Swapping side chains on a minibinder for prophage protein gp37

A tryptophan in a loop near the target's C-terminus stands out in this site, touched by side chains from two binder helices. The target is Mu-like prophage protein gp37 from Cohaesibacter, and the binder is a three-helix minibinder of 66 residues. Every structure and outcome here reflects how a prediction model sees the interface, with nothing measured in a lab.

Target sequence: MSEWTKPTGYNDVLASIVARIETSGIFMQGAKIEMAPGTLTEGWIAKASIPNSGAAFVALGKLLSVKRRSDGMQEHLLNLGIFAAAPYGGRLDQAKSLNDLVFNLTRLIEDNRFELVQAGKPSGFSGRNLFSLSLMKKGSALWALEWRQSFMMFDQDGRQLGAPVSSQLGRETEWPTSSELANVSP

Starting binder: DLFELFQKRYNYFLTNAPEYLSKKDIAFFESVYGYARDNGPKSKEAKRKLKKALIRLRELYKEFKR

Co-folded model of the target and the binder:
């Protein structure tokens, strides 16, 4: 049974994505799979140490919006990304391996809510093969993958941010019975 | 509609009475939430799942009010 968690911040989202990549088996043992510091930049990646087994760096690219719903709940739309890198020596095998890693990462992210309570599914998924002279000289090939995904945020007590303490639970008569649900069908 | 009602009731527990939601309850409600969101809440299967979820939420409400 999967355990669903309530994110209390954006790092919880990134950590859940890192954990999912780690447990997916997509990368060989020894791969570097971690949160990237800040926004994905070519300069940061050019300085990163890339093991032969590859690397994935998960980053928050942008906060696109925060919407308050009528029930008070806050929905955070994030632009998320992965820099995927692998050794790119003089052999075509390594370049072909990164293409397959990117394909497998794409399939892993597709429709994945990362066991985050009330997460939406990924949308707007795209990727780019990135060329960098400094990475080429280090023998590494690089892809950037991006998508958008919405998340609900919780405080440290497990309460959803922005939701009112209210009488919405109300009286039992305000909660439909099995019989009433049979008749409420739209 | 059923999905809106489900979201309201489930979110209320997530926010105000999370201790009444077992891990099994959360897994069940999240599967219903995801299915309805991804496949459209008005499909026959989504409505079936939402009705089951609302019945469970009513049971939890009765326990919460005791």
């Amino acid at each position: 049974m999967s355990e669903w968690t309530k994110p209390t911040g954006y790092n919880d989202v990134l950590a859940s994505i890192v954990a999912r990549i780690e447990t997916s088996g997509i990368f060989m043992q020894g791969a570097k799979i971690e949160m990237a510091p800040g926004t994905l930049t070519e300069g940061w990646i050019a300085k990163a140490s890339i093991p032969n087994s590859g690397a994935a760096f998960v980053a928050l690219g942008k906060l696109l919006s925060v919407k308050r719903r009528s029930d008070g709940m806050q929905e955070h739309l994030l632009n998320l990304g992965i820099f995927a890198a692998a050794p790119y020596g003089g052999r075509l095998d390594q370049a072909k391996s990164l293409n397959d890693l990117v394909f497998n990462l794409t399939r892993l992210i597709e429709d994945n809510r990362f066991e985050l309570v009330q997460a939406g599914k990924p949308s707007g998924f795209s990727g780019r093969n990135l060329f960098s002279l400094s990475l080429m000289k280090k023998g590494s090939a690089l892809w950037a993958l991006e998508w958008r995904q919405s998340f609900m945020m919780f405080d440290q007590d497990g309460r959803q941010l922005g939701a009112p303490v209210s009488s919405q639970l109300g009286r039992e008569t305000e909660w439909p019975t099995s019989s009433e649900l049979a008749n409420v069908s739209p | 509609d059923l999905f809106e009602l489900f979201q309201k009731r489930y979110n209320y527990f997530l926010t105000n009475a999370p201790e009444y939601l077992s891990k099994k309850d959360i897994a069940f409600f999240e599967s219903v939430y995801g299915y309805a969101r991804d496949n459209g809440p008005k499909s026959k299967e989504a409505k079936r799942k939402l009705k089951k979820a609302l019945i469970r939420l009513r049971e939890l409400y009765k326990e919460f009010k005791r």

All swaps are in the binder. Each mutant is compared with the reference, the best design so far, and its swaps carry forward only if it becomes the new reference.

Problem. R58 in helix 3 forms a salt bridge with target E172, lies against W175 and T177, and hydrogen-bonds to the W175 backbone. What does R58E do?

Solution. The mutant ranks lower, and the model cannot place it reliably. Glutamate probably repels target E172, and it cannot donate arginine's hydrogen bond.

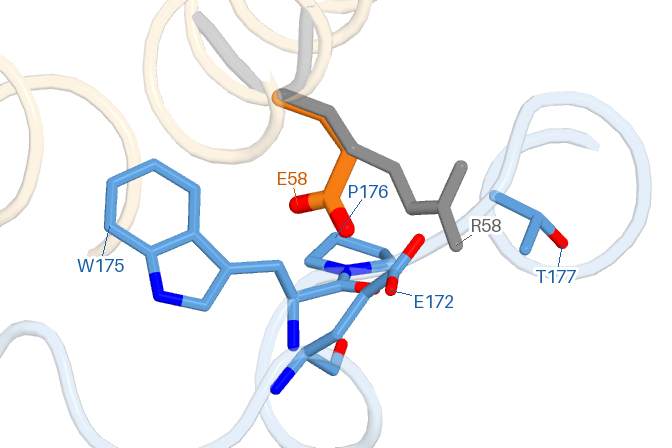
R58E overlaid on the earlier pose, with the old side chain gray, the new one orange, and target E172, W175 and T177 blue. Throughout, dashed lines are the polar contacts of just the one model drawn; a bond that most other predictions lack is treated as absent in the text.

Problem. E30 in helix 2 touches target W4, V117 and Q118 and hydrogen-bonds to the Q118 backbone. How does E30D fare?

Solution. It is inferior by the score, and its placement is uncertain. The charge is unchanged, so shorter reach may be the trouble in this setting.

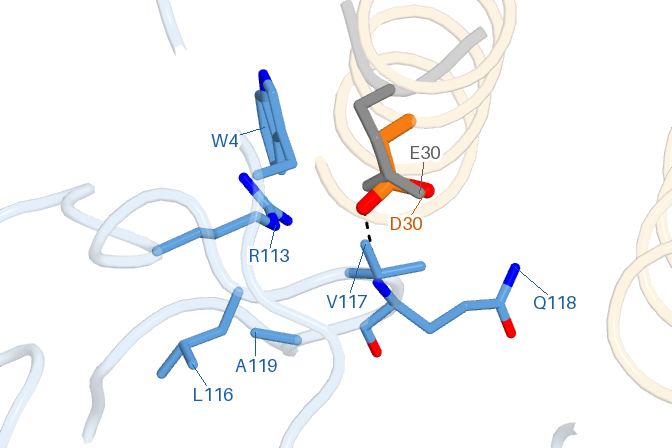
E30D beside target W4, V117 and Q118.

Problem. T15 in helix 1 meets target R159, E30 the patch around target V117, D38 in helix 2 target K121, and F64 in helix 3 target L169. What follows from T15I, E30K, D38Q and F64G?

Solution. The set is computed to be unfavorable, with no dependable pose. Charge reversal or the lost aromatic ring could contribute, but neither is isolated.

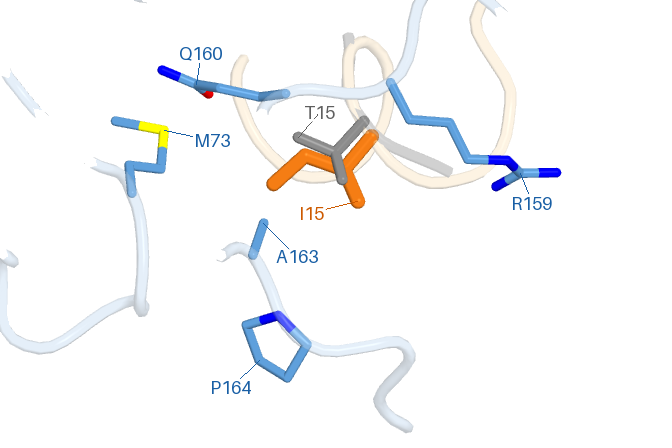
T15I overlaid on the earlier pose, near target M73, R159 and Q160.

Problem. P18, in the loop after helix 1, only grazes target K6. What happens with P18W?

Solution. The mutant ranks far higher and becomes the reference. W18 rests against target W4, K6 and V117, and binder L14 gains target F154, although binder Y61 loses some contacts. The broad indole probably covers nonpolar surface that proline cannot reach.

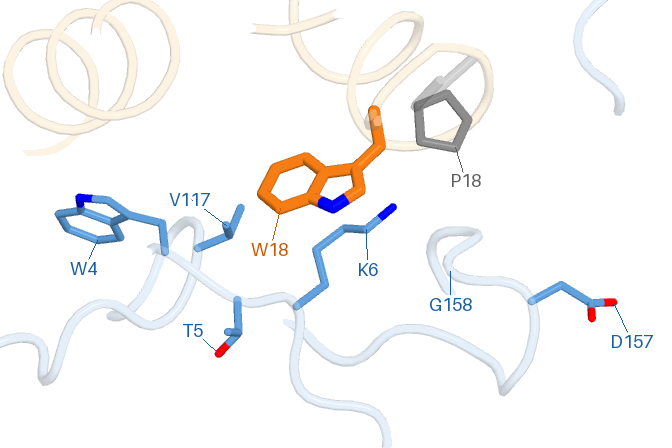
P18W with target W4, K6 and V117.

Problem. R37 in helix 2 makes a salt bridge with target E75 and a hydrogen bond to target S150. What comes of R37D?

Solution. The modelled interface improves, and the swap is kept. D37 pairs with target R113, while helix 1 gains contacts with target D71 and Q160. This region offers partners of both charges, and the new pairing may seat the binder better.

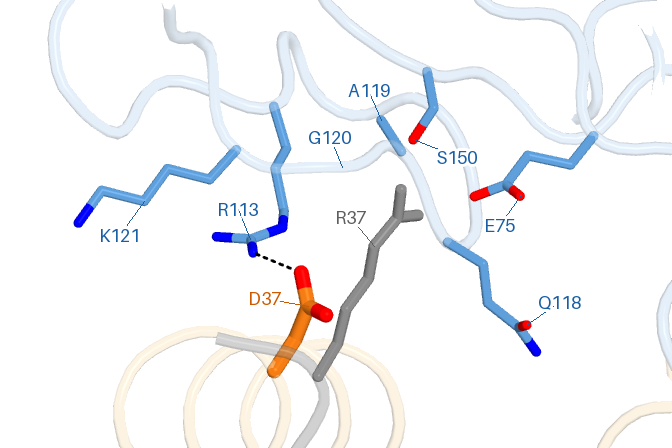
R37D among target E75, R113 and S150.

Problem. E30 still touches target W4, V117 and Q118. Where does E30N rank?

Solution. It ranks far lower. Of those partners, N30 keeps only W4, and the backbone hydrogen bond disappears. With these neighbours, the shorter amide apparently cannot span the patch.

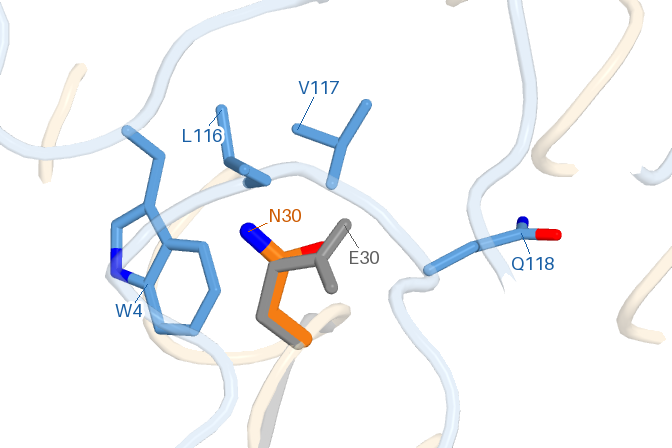
E30N facing target W4, V117 and Q118.

Problem. K51 in helix 3 leans on target L181 and hydrogen-bonds to its backbone. What is the effect of K51R?

Solution. The swap is predicted to diminish binding greatly. R51 still touches L181 but loses the hydrogen bond, and target R113 switches from binder D37 to E30. The bulkier charged group may shift the wider interface.

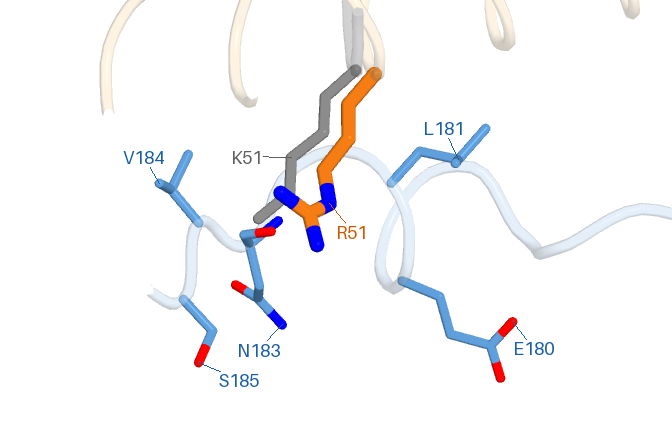
K51R near target L181 and V184.

Problem. G34 in helix 2 scarcely reaches target R113. What does G34A bring?

Solution. The rank is about the same, so the reference stays. The new methyl meets R113, while binder N11 loses a contact with target D71, perhaps an even trade.

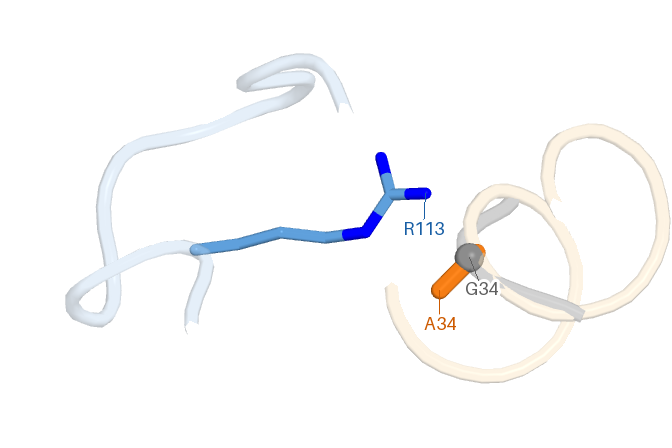
G34A next to target R113.

Problem. L5 in helix 1 touches target P176, A27 in helix 2 brushes target W4, and Y61 in helix 3 lies on target W175. How do L5Y, A27K and Y61L fare together?

Solution. The modelled interface deteriorates sharply. Y5 adds a hydrogen bond to the target E174 backbone, K27 stays peripheral, and L61 touches target L169 and W175. Binder D37 loses its salt bridge with target R113, which may matter, but no single swap can be blamed.

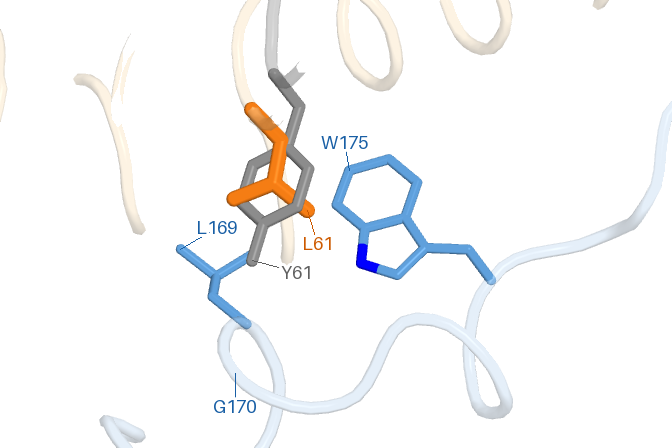
Y61L with target L169, G170 and W175.

Problem. In helix 1, E4 hydrogen-bonds to target S70, and L14 contacts target K6, V117 and F154. E30 sits by target Q118, and R58 by target W175. What about E4Y, L14D, E30Q and R58Q?

Solution. This mutant is far inferior by the score, and no trustworthy pose emerges. Putting aspartate against a nonpolar patch is one plausible cause among several.

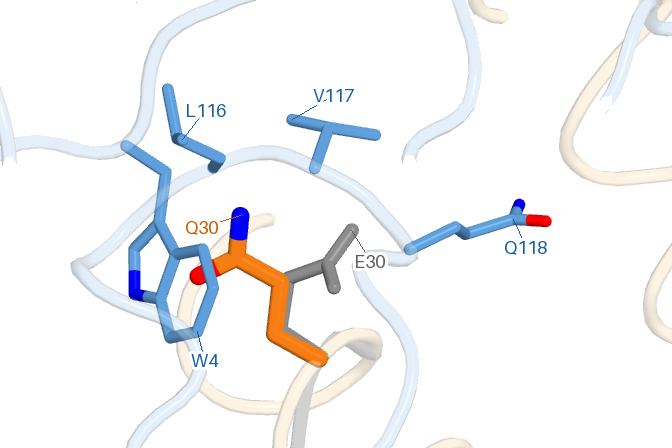
E30Q overlaid on the earlier pose, near target W4, V117 and Q118.

Problem. R9 in helix 1 hydrogen-bonds to the backbone of target E174 and lies along W175. How does R9S compare?

Solution. It ranks about level and is not kept. S9 touches target W175 and P176 without that hydrogen bond, which suggests the bond is dispensable or offset by new contacts elsewhere.

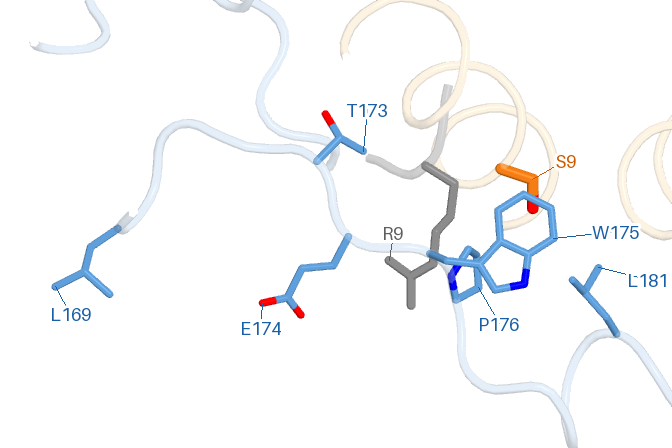
R9S beside target E174, W175 and P176.

Problem. In helix 1, L5 touches target P176, Q7 target R69, and N11 target D71, M73 and Q160. E30 holds target W4, V117 and Q118. What do L5A, Q7L, N11S and E30N do together?

Solution. They are predicted to boost binding, and all enter the reference. A5 has no steady partner, L7 lies along target R69, S11 hydrogen-bonds to target D71 and Q118, and N30 touches target W4 and V117. Binder Y33 now bonds to the Q118 backbone. These new bonds may explain why E30N, so costly alone, is accommodated, though credit belongs to the set.

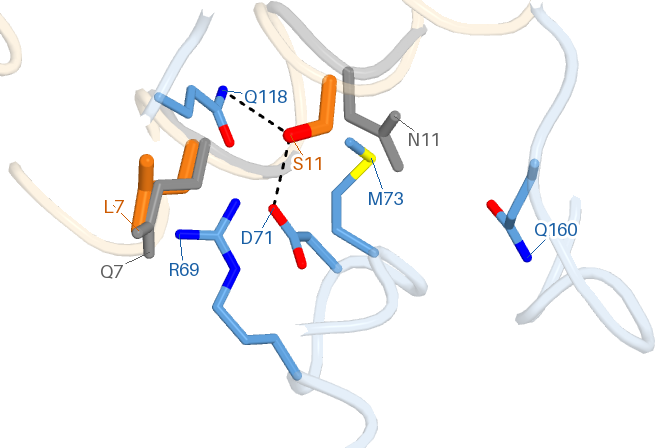
N11S and Q7L with target R69, D71, M73 and Q118.

Problem. Y12 in helix 1 rests on target L169 and W175. What does Y12F change?

Solution. The rank hardly moves, and the reference stands. F12 keeps both contacts, so the ring probably matters more than the hydroxyl.

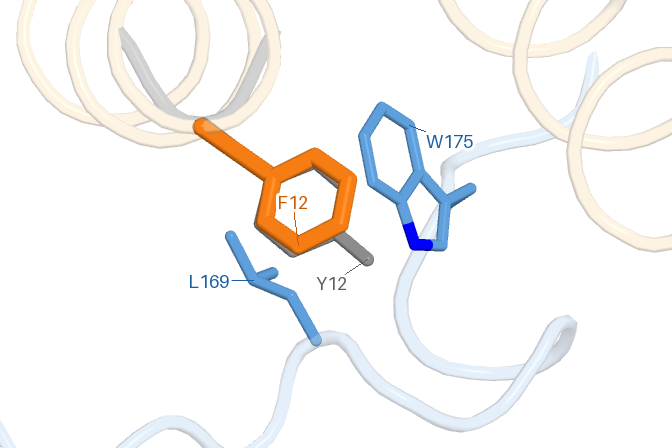
Y12F near target L169 and W175.

Problem. N30 now touches target W4 and V117. How does N30H fare?

Solution. The swap is computed to be unfavorable. H30 keeps both partners and adds a hydrogen bond to the target Q118 backbone, while binder T15 loses target F154. These contacts do not clearly explain the drop.

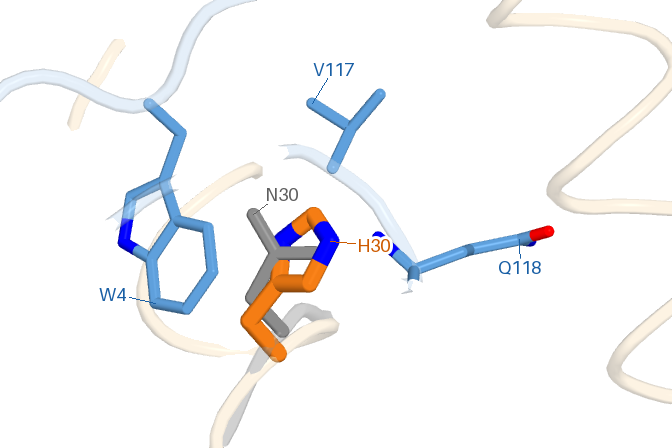
N30H with target W4, V117 and Q118.

Problem. G34 remains at the fringe of target R113. What does G34A do in the present reference?

Solution. It is again roughly neutral by the score and is left out. A34 reaches R113, apparently too small a gain to register.

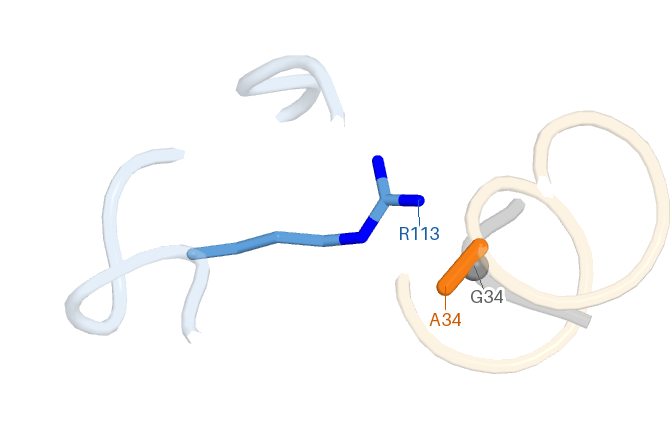
G34A beside target R113.

Problem. Y12 contacts target L169 and W175, I26 in helix 2 contacts target W4, and G34 skims target R113. What results from Y12F, I26V and G34A?

Solution. The trio ranks higher and becomes the reference. F12 touches target L169, V26 keeps W4, and A34 meets R113. Two of these swaps are neutral singly, but I26V is untested alone, so either it or the combination could be responsible. The contacts offer no clear reason.

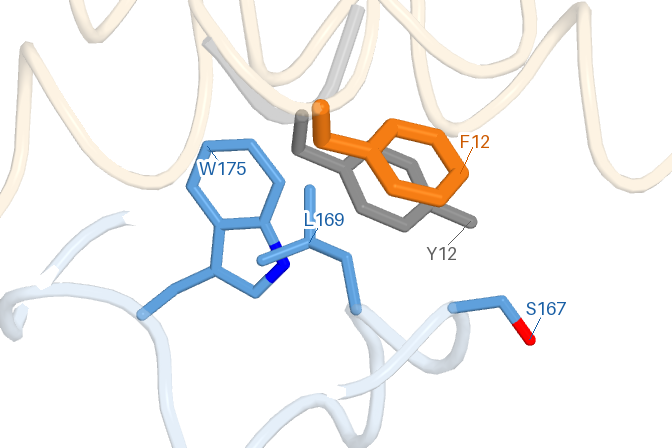
Y12F with target S167, L169 and W175.

Problem. Y33 in helix 2 hydrogen-bonds to target R69 and Q118. In helix 3, R48 brushes the target's C-terminus, L54 touches target L181, and Y61 lies on target W175 and bonds to the backbones of L169 and G170. What happens with Y33G, R48H, L54E and Y61F?

Solution. Predicted binding falls steeply. None of the new residues holds a steady target contact. Losing both tyrosine hydroxyls and putting a charge at a nonpolar contact are plausible causes, though their shares are unknown.

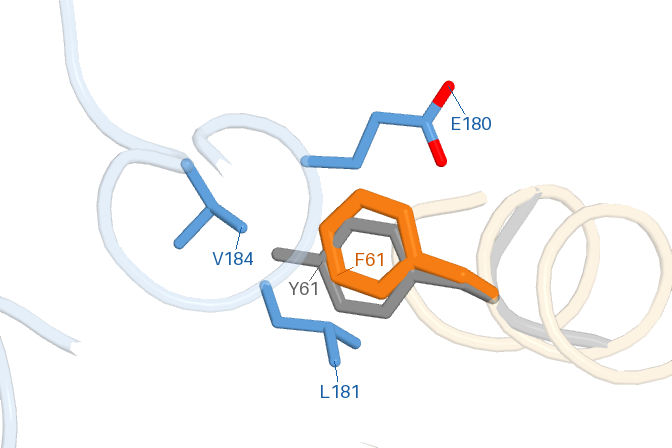
Y61F, with the old binder overlaid on the new pose, and target E180, L181 and V184.

Problem. W18 in the binder's loop lies against target K6 and V117. Where does W18P rank?

Solution. It ranks far lower, and tryptophan stays. P18 touches target R159 instead of those partners, supporting the inference that the large ring anchors this loop.

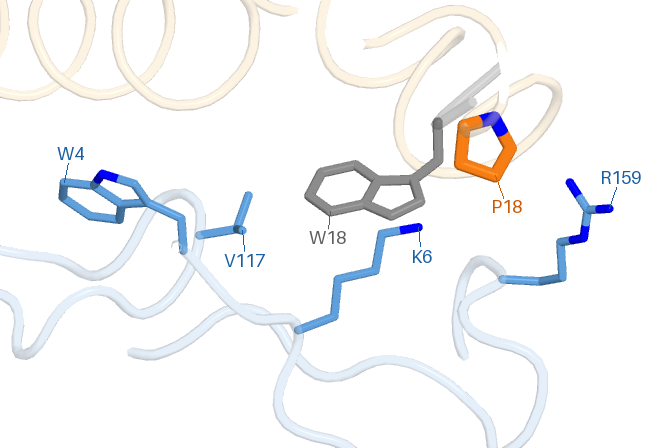
W18P with target W4, K6, V117 and R159.

The best design overall ranks far higher than the start and has a confidently predicted interface. It carries L5A, Q7L, N11S, Y12F, P18W, I26V, E30N, G34A and R37D.

Final binder: DLFEAFLKRYSFFLTNAWEYLSKKDVAFFNSVYAYADDNGPKSKEAKRKLKKALIRLRELYKEFKR

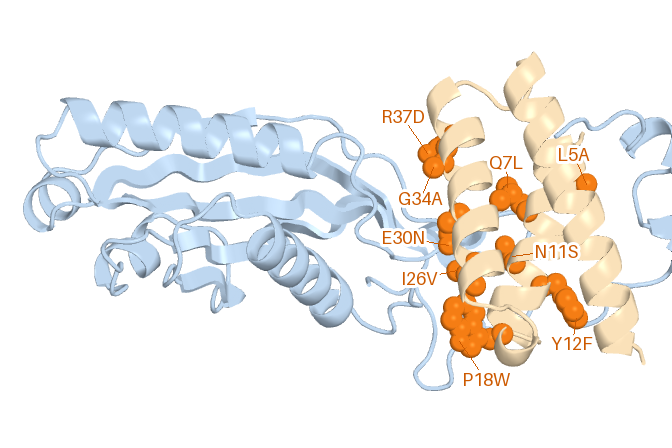
The final complex, with the target pale blue, the binder pale orange, and side chains that differ from the start as orange spheres.

What does this target want from a binder? The predictions most clearly favor tryptophan at binder position 18, against target K6 and V117, and aspartate at 37, facing target R113. Along helix 3 they favor arginine at 58, beside target E172 and W175, and lysine at 51, on target L181.

With weaker evidence from grouped swaps, they favor leucines at 14 and 54 on nonpolar patches, tyrosines at 33 and 61 bonding to the target backbone, and a small hydrogen-bonding serine at 11. Position 12 accepts either tyrosine or phenylalanine, and position 9 tolerates serine.

Position 30 depends on context: glutamate is preferred early, while asparagine is accommodated alongside the helix 1 swaps. The predictions argue against proline at 18, an acid at 58, and assuming that swaps which preserve charge, such as E30D and K51R, are harmless.